Nanobody design against the ribosomal silencing factor RsfS

This site on RsfS, a ribosomal silencing factor from Gammaproteobacteria, mixes aromatic and aliphatic side chains with exposed carboxylates. A binder must cover the nonpolar surface without stripping water from charges it cannot pair. All structures and binding effects described here come from computation, not from experiment.

Target sequence: MNSKNIELSLVNELDNSKAHDVVTINVSKITSEMMSMIIATGNSTRHVRSVSMAITEFAKNQDIKVIGIEGQNSGEWVLIDLGDTVVHVMLSETRKLYDLEKLWSQPKSAS

Starting nanobody: QVQLVESGGGSVQAGGSLRLSCVASGDTSNILSMGWFRQAPGKEREGVAALRPVFGSTYYADSVKGRFTVSLDNAKNTVYLQMNSLKPEDTALYYCAASNLVFRNILSASYYGYWGQGTQVTVSA

Predicted starting complex, target first:
């Protein structure tokens, strides 16, 4: 079970679901909870929910345990925790506001 | 920079209730986790209850589940801890904490970068 192959498969599934601006960030040097984050943008709350459902079904079909899902009701930002990889599907304005790419791309000292 | 100010602590008899408040101020737009921690004399700080403001999800330590409720008032940037059915073992200094990160173990103090000064809760038998 190679986490890199899982990441690539998730990116492909996001593309198949018409999500855009797909970015993968290696966070293994920042936290021990996961290896990577994948961030993608949906066009509407319905699209974000639809993409998140597709990712969840894809994970189940690959026997990848879905540890948690947050935000599906709103559809502004859905977080899908797959263990070694966490997928974020967001509206464009929400993605800009929280700017996860900047927060997680810089080294951080333990407090 | 985020400042956290707790209030609402005090003394109460076992079985009683208290509501703690934590007002967040400063650059609060990117806070992704908020929680309550407590430290009794001679013990390590432990997570009590937490929430993710963006998602509204809540998390509780087993020892307080069913008795404590954490909630958020976004308009006031205030997180509350409603503590019911209090027991002497709930006696502790209670801290509010916040983080700019989303992480799985939301009750782990090590991931929180912003802390309040604490408010004392004392529960007498």

Numbering is sequential along each chain, not by an antibody scheme. Each round mutates the parent, the best design so far, and is compared with it.

Round 1. F55L is predicted to be damaging. In CDR2, the binder's Phe55 lies against target Glu70, Gly71, Trp77 and Leu79; with leucine, no reliable binding mode emerges. A smaller, branched side chain probably cannot cover this patch as a flat ring does. The parent stays.

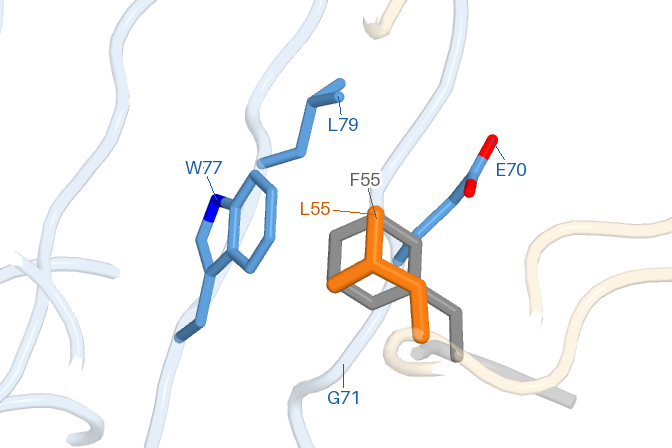
F55L near target Glu70, Gly71, Trp77 and Leu79, with the old side chain gray, the new one orange and target residues blue. In every panel, a dashed line is a polar contact in that particular model; only those that persist from model to model count as bonds in the text.

Round 2. With S29G, F55L and F103L together, the modelled interface deteriorates sharply. The binder's Ser29 and Phe103 only graze target Tyr98 and Glu33, respectively, and the variant cannot be placed reliably. The setback exceeds that of F55L alone, suggesting that one or both added mutations contribute. All are discarded.

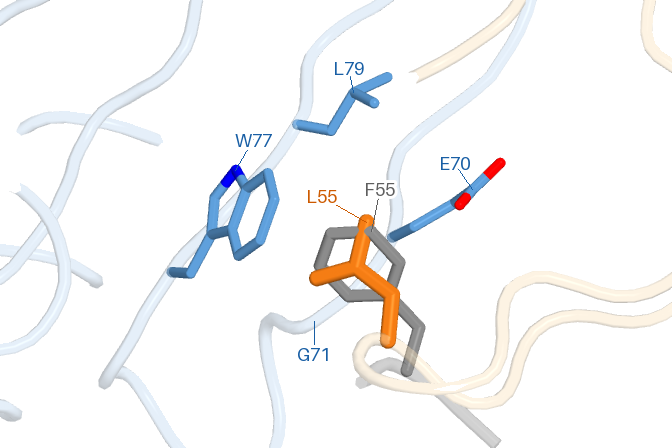
F55L beside target Glu70, Gly71, Trp77 and Leu79.

Round 3. L32W is predicted to be tolerated, with no clear gain. This CDR1 side chain keeps target Trp77 but trades Tyr98 for Leu79. Binder Asn30 gains packing on target Leu97 and Tyr98, and binder Val102 on Leu100, while contacts with target Trp104 and Ile67 disappear. These changes seem to cancel, and Leu32 remains.

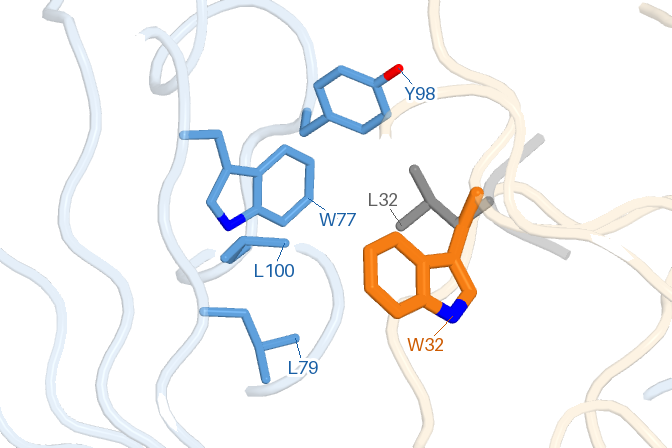
L32W among target Trp77, Leu79, Tyr98 and Leu100.

Round 4. N105A improves the modelled interface and gives a new parent. Both asparagine and alanine at this CDR3 position hydrogen-bond to target Glu33 through their backbone, so the amide side chain appears dispensable. The contacts do not explain the gain itself.

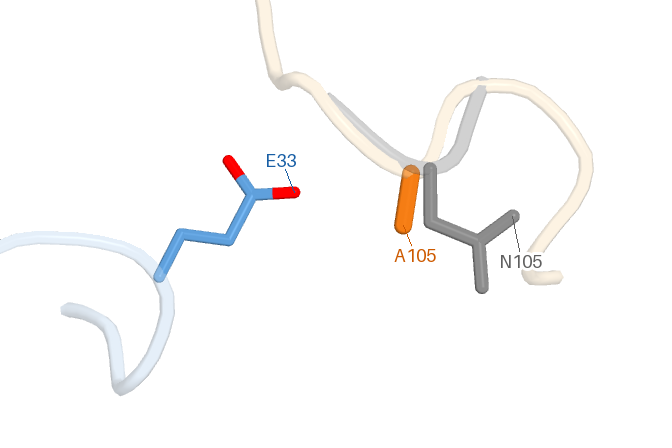
N105A next to target Glu33.

Round 5. The combination F55K, S57Y and N100Q is predicted to be severely damaging, and no credible complex forms. It removes the binder's Phe55 ring and the Ser57 side chain that hydrogen-bonds to target Glu70, whereas Asn100 only brushes target Leu103. Either CDR2 mutation could be responsible, and the parent is unchanged.

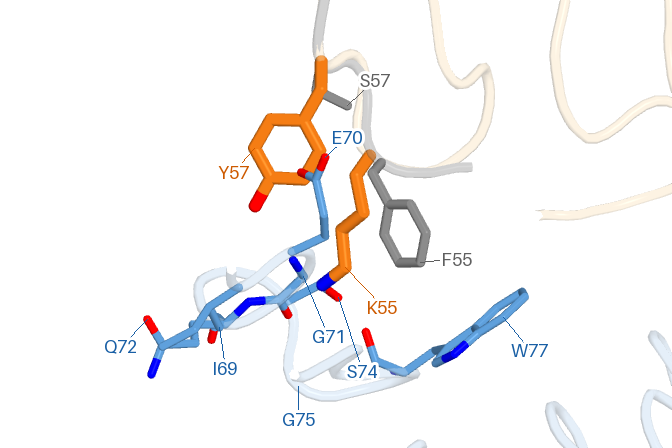
F55K and S57Y, overlaid on the parent's pose, near target Glu70, Gly71 and Trp77.

Round 6. Together, S29L, R52K, L101F and Y111N are predicted to be advantageous. The binder's Leu29 packs on target Leu97 and Tyr98, where serine hardly reached, and its Phe101 adds target Ile30 to the existing Trp104 contact. Lys52 preserves the salt bridge to target Glu70, while Asn111 gives up most of tyrosine's contact with Glu33. Added nonpolar burial plausibly explains the gain, though no mutation is isolated. All four carry forward.

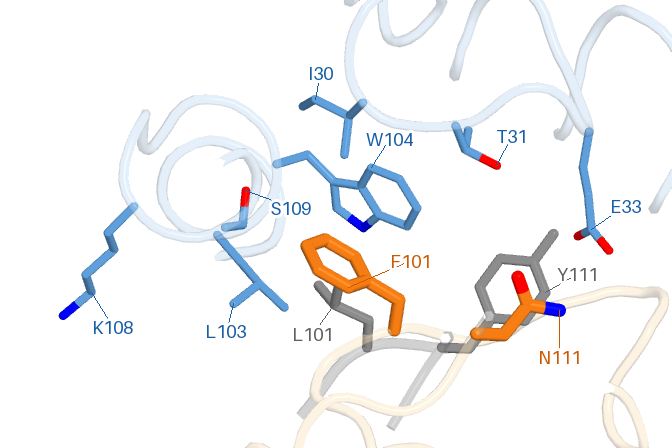
L101F and Y111N with target Ile30, Thr31, Glu33 and Trp104.

Round 7. The modelled interface deteriorates greatly on introducing L29S, K52H and N111Y, leaving no dependable pose. Binder positions 29 and 111 simply regain residues that earlier parents accommodate, so suspicion falls on His52. Shorter than lysine and mostly neutral, it is a poor salt-bridge partner for target Glu70. The variant is dropped.

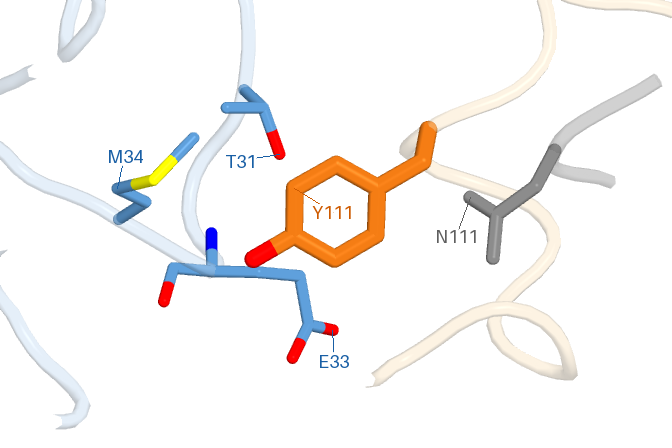
N111Y near target Thr31, Glu33 and Met34.

Round 8. F55P, F101Y, V102A and A105P are jointly predicted to be very damaging and are not kept. They remove the binder's CDR2 ring, put a hydroxyl near target Ile30 and Trp104, and trim the valine resting on target Leu79. Proline also lacks the backbone NH that position 105 may donate to target Glu33. No convincing pose results, and blame cannot be apportioned.

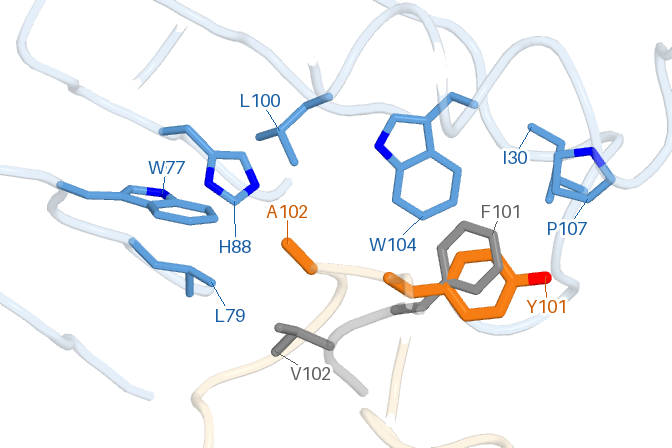
V102A and F101Y near target Ile30, Leu79 and Trp104.

Round 9. L29Y, L32F, F103I and R104G cause a large deterioration of the modelled interface, so the parent stands. Its Arg104 forms a salt bridge with target Asp81, hydrogen-bonds to the backbone of Glu33 and Gly83, and packs on Ile67. Glycine forfeits that side chain, which could explain the uncertain placement, although the bulkier CDR1 residues or Ile103 may contribute.

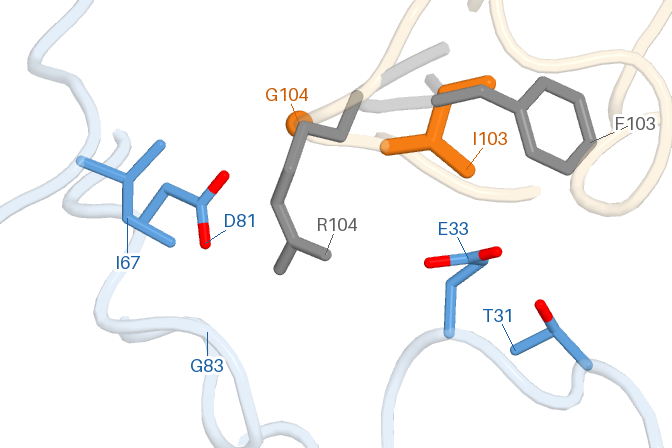
R104G and F103I near target Glu33, Ile67, Asp81 and Gly83.

Round 10. F103R alone is predicted to be strongly damaging. The binder's Phe103 packs against target Glu33, so arginine might seem a natural charge partner, yet the variant finds no reliable pose. The position may instead need nonpolar contact with the glutamate's methylene groups. Phe103 is retained.

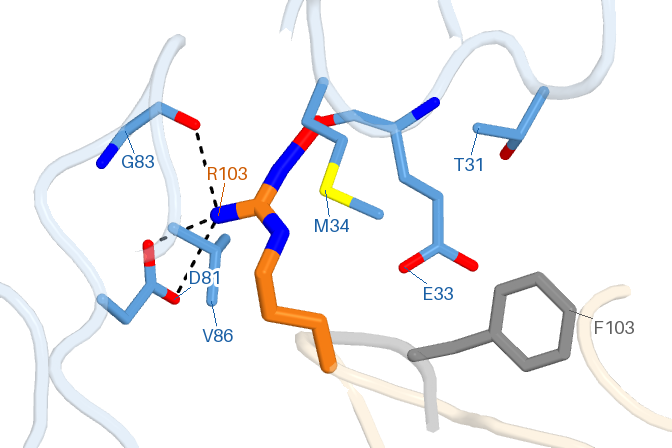
F103R near target Thr31, Glu33, Met34 and Asp81.

Round 11. Under F101P, A105P and N111L, the modelled interface deteriorates markedly. Binder Pro101 keeps target Trp104 but loses Ile30, and Leu111 merely grazes Thr31. The backbone hydrogen bonds from binder positions 104 and 105 to target Glu33 vanish as the pose shifts, moving binder Phe103 onto target Met34 and Trp104. The prolines probably distort CDR3, and the set is rejected.

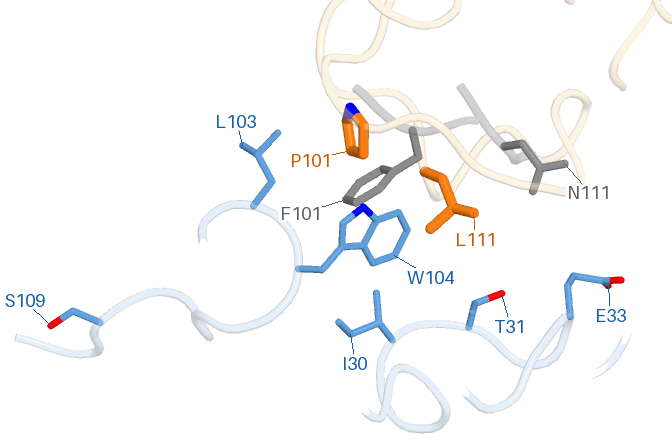
F101P and N111L with target Ile30, Thr31, Glu33 and Trp104.

Round 12. The single mutation R104E is predicted to be severely damaging. It replaces the binder's partner for target Asp81 with a like charge and removes the guanidinium suited to donating hydrogen bonds to backbone carbonyls. Repulsion and lost pairing probably explain why no trustworthy complex remains. Arg104 stays.

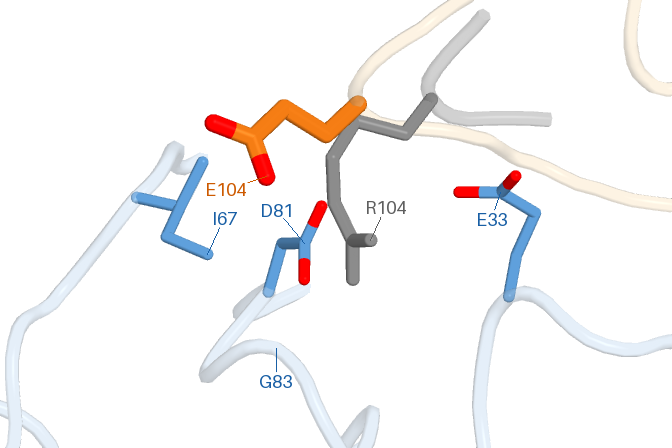
R104E facing target Glu33, Ile67, Asp81 and Gly83.

Round 13. N30W improves the modelled interface substantially and carries forward. In CDR1, asparagine only skims target Tyr98, whereas tryptophan hydrogen-bonds to its backbone and packs on target Leu103. Binder Leu32 and Asn100 also gain contacts with target Trp104, and binder Phe101 reaches Val27. The indole, combining a donor with a broad nonpolar face, appears to seat both loops against the target.

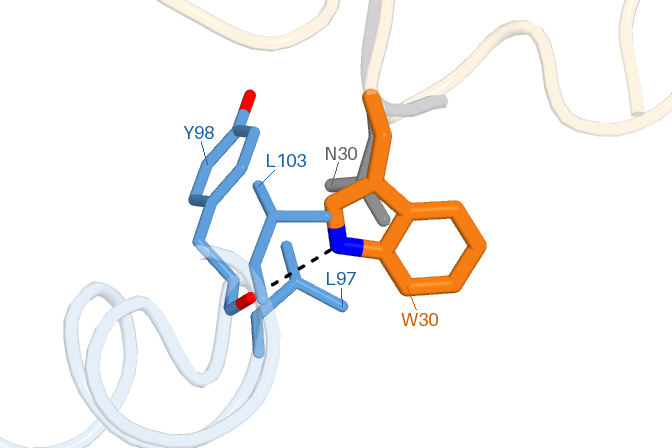
N30W beside target Leu97, Tyr98 and Leu103.

Round 14. V54I, V102S and F103W are together predicted to be highly damaging. Binder Ile54 keeps valine's contacts with target Trp77 and Tyr98, but Ser102 loses Leu79, and Trp103 leaves Thr31 and Glu33 for a patch including Met34, Leu79 and Val86. The pose shifts, costing binder Leu29 and Leu32 their packing on target Leu97, Trp77 and Tyr98. The new burial apparently fails to compensate, and the parent remains.

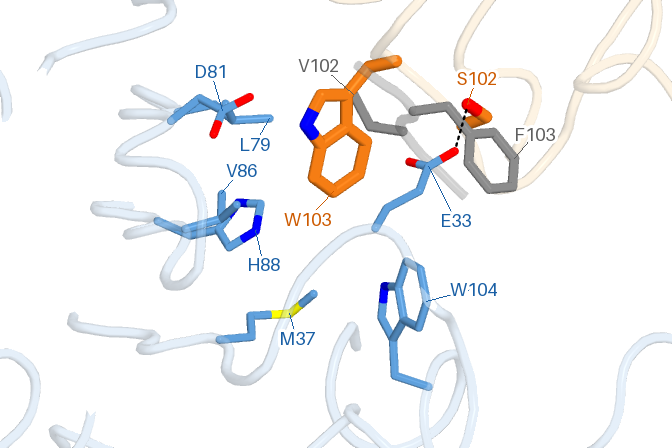
F103W and V102S among target Glu33, Leu79, Val86 and Trp104.

Round 15. With S33A, K52R, F101L and A105N, the modelled interface deteriorates steeply. Binder position 33 makes no steady contact either way, and positions 52 and 105 keep their bonds to target Glu70 and Glu33. Leu101, however, retains only target Trp104, losing Val27, Ile30, Thr31, Met34 and Met37. CDR1 loosens too, losing the Trp30 hydrogen bond. The smaller side chain at 101 is the likeliest cause, and none of the set is kept.

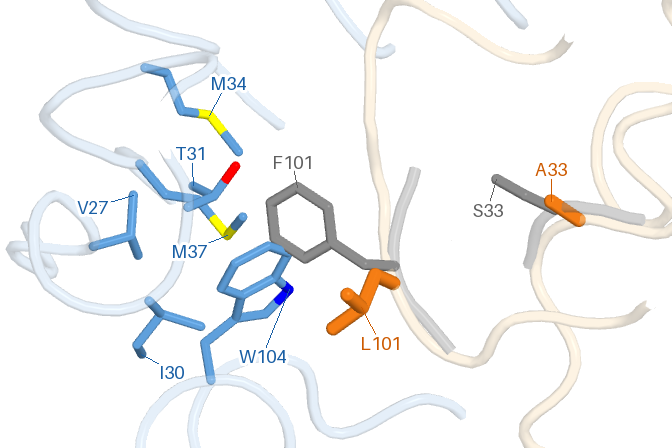
F101L and S33A, with target Val27, Ile30, Met34, Met37 and Trp104.

Round 16. F103L, I106M and G113S are predicted to be advantageous as a group and define the new parent. Binder Leu103 keeps target Glu33 but releases Thr31, while positions 106 and 113 make no steady target contact before or after. Binder Trp30 gains target Lys102, Arg104 packs on Gly83, and Asn111 hydrogen-bonds to Glu33, though binder Leu32 loses Trp104 and Phe101 loses Met34. The benefit may be indirect, through CDR3 conformation.

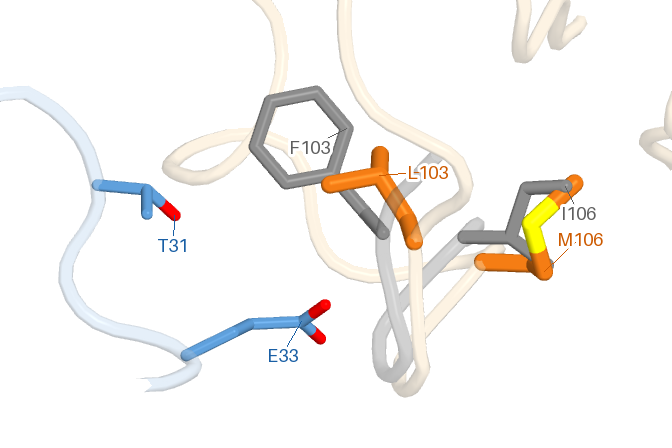
F103L and I106M, with target Thr31 and Glu33.

Round 17. F55Y is predicted to be damaging. The binder's tyrosine keeps target Glu70, Gly71 and Trp77 and adds hydrogen bonding to Trp77, but it loses Leu79, and binder Arg104 stops packing on Gly83. The polar gain seemingly does not repay the lost packing, so Phe55 is retained.

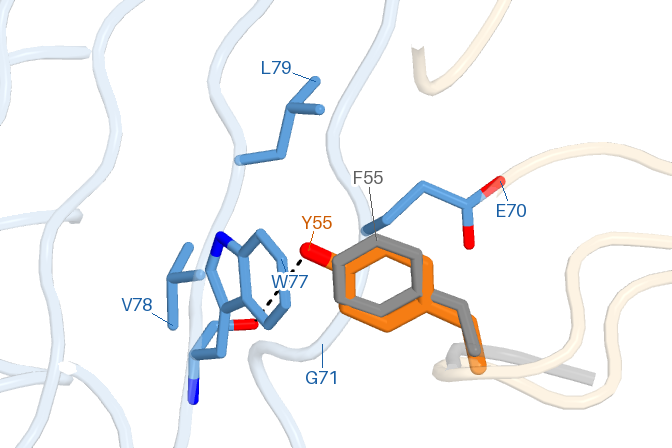
F55Y against target Glu70, Gly71, Trp77 and Leu79.

Round 18. L32F, K52N, S57Y and L103D make the modelled interface deteriorate drastically, with no credible pose. They enlarge the binder residue on target Trp77, replace the lysine and serine that bond to Glu70, and put a carboxylate beside Glu33. Poorer charge matching is a plausible cause, and the variant is discarded.

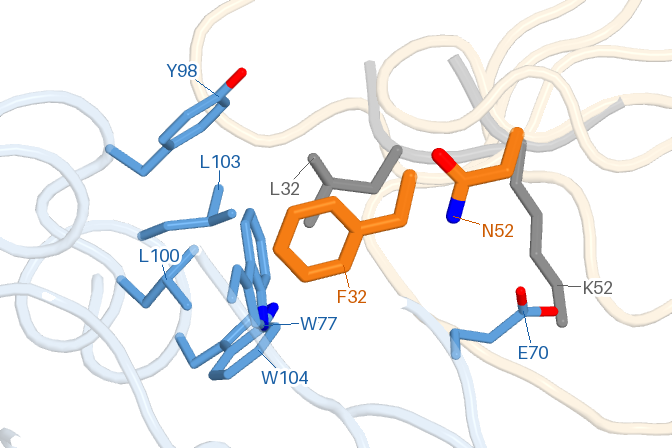
L32F and K52N, overlaid on the parent's pose, near target Glu70, Trp77 and Tyr98.

The best design comes from round 16. It carries S29L, N30W, R52K, L101F, F103L, N105A, I106M, Y111N and G113S, and its confidently modelled interface is predicted to be far better than the starting one.

Final nanobody: QVQLVESGGGSVQAGGSLRLSCVASGDTLWILSMGWFRQAPGKEREGVAALKPVFGSTYYADSVKGRFTVSLDNAKNTVYLQMNSLKPEDTALYYCAASNFVLRAMLSASNYSYWGQGTQVTVSA

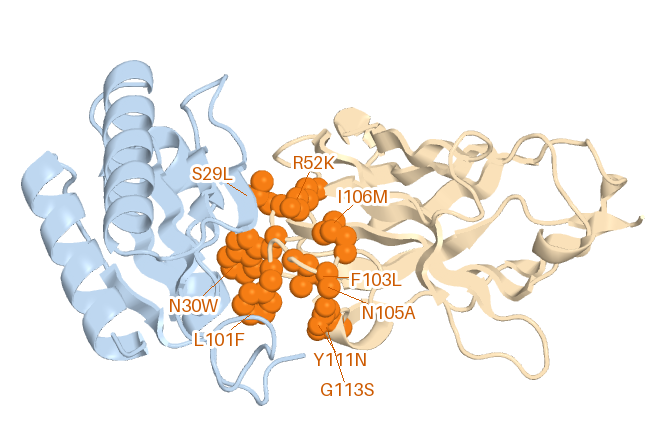
The final complex, with the target pale blue, the binder pale orange and side chains that differ from the start as orange spheres.

The predictions favor binder aromatics at three places: Trp30 against target Tyr98 and Leu103, Phe55 across Gly71, Trp77 and Leu79, and Phe101 between Ile30 and Trp104. Single mutations support the first two, while the third is inferred from combinations. Aliphatic binder residues at 29, 32, 54 and 102 complete the packing around target Trp77, Leu79, Leu97 and Tyr98.

Among the target's acids, Asp81 is best served by binder Arg104, and Glu70 by lysine or arginine at 52 with the hydroxyls of Ser57 and Tyr59. Glu33 is met by the binder's CDR3 backbone and Asn111, with leucine or phenylalanine at 103 and alanine at 105. The models disfavor charge reversal at binder position 104, arginine at 103 and every tested replacement of Phe55. On the weaker evidence of combined mutations, they also argue against neutral residues at 52, tyrosine at 57 and prolines in CDR3.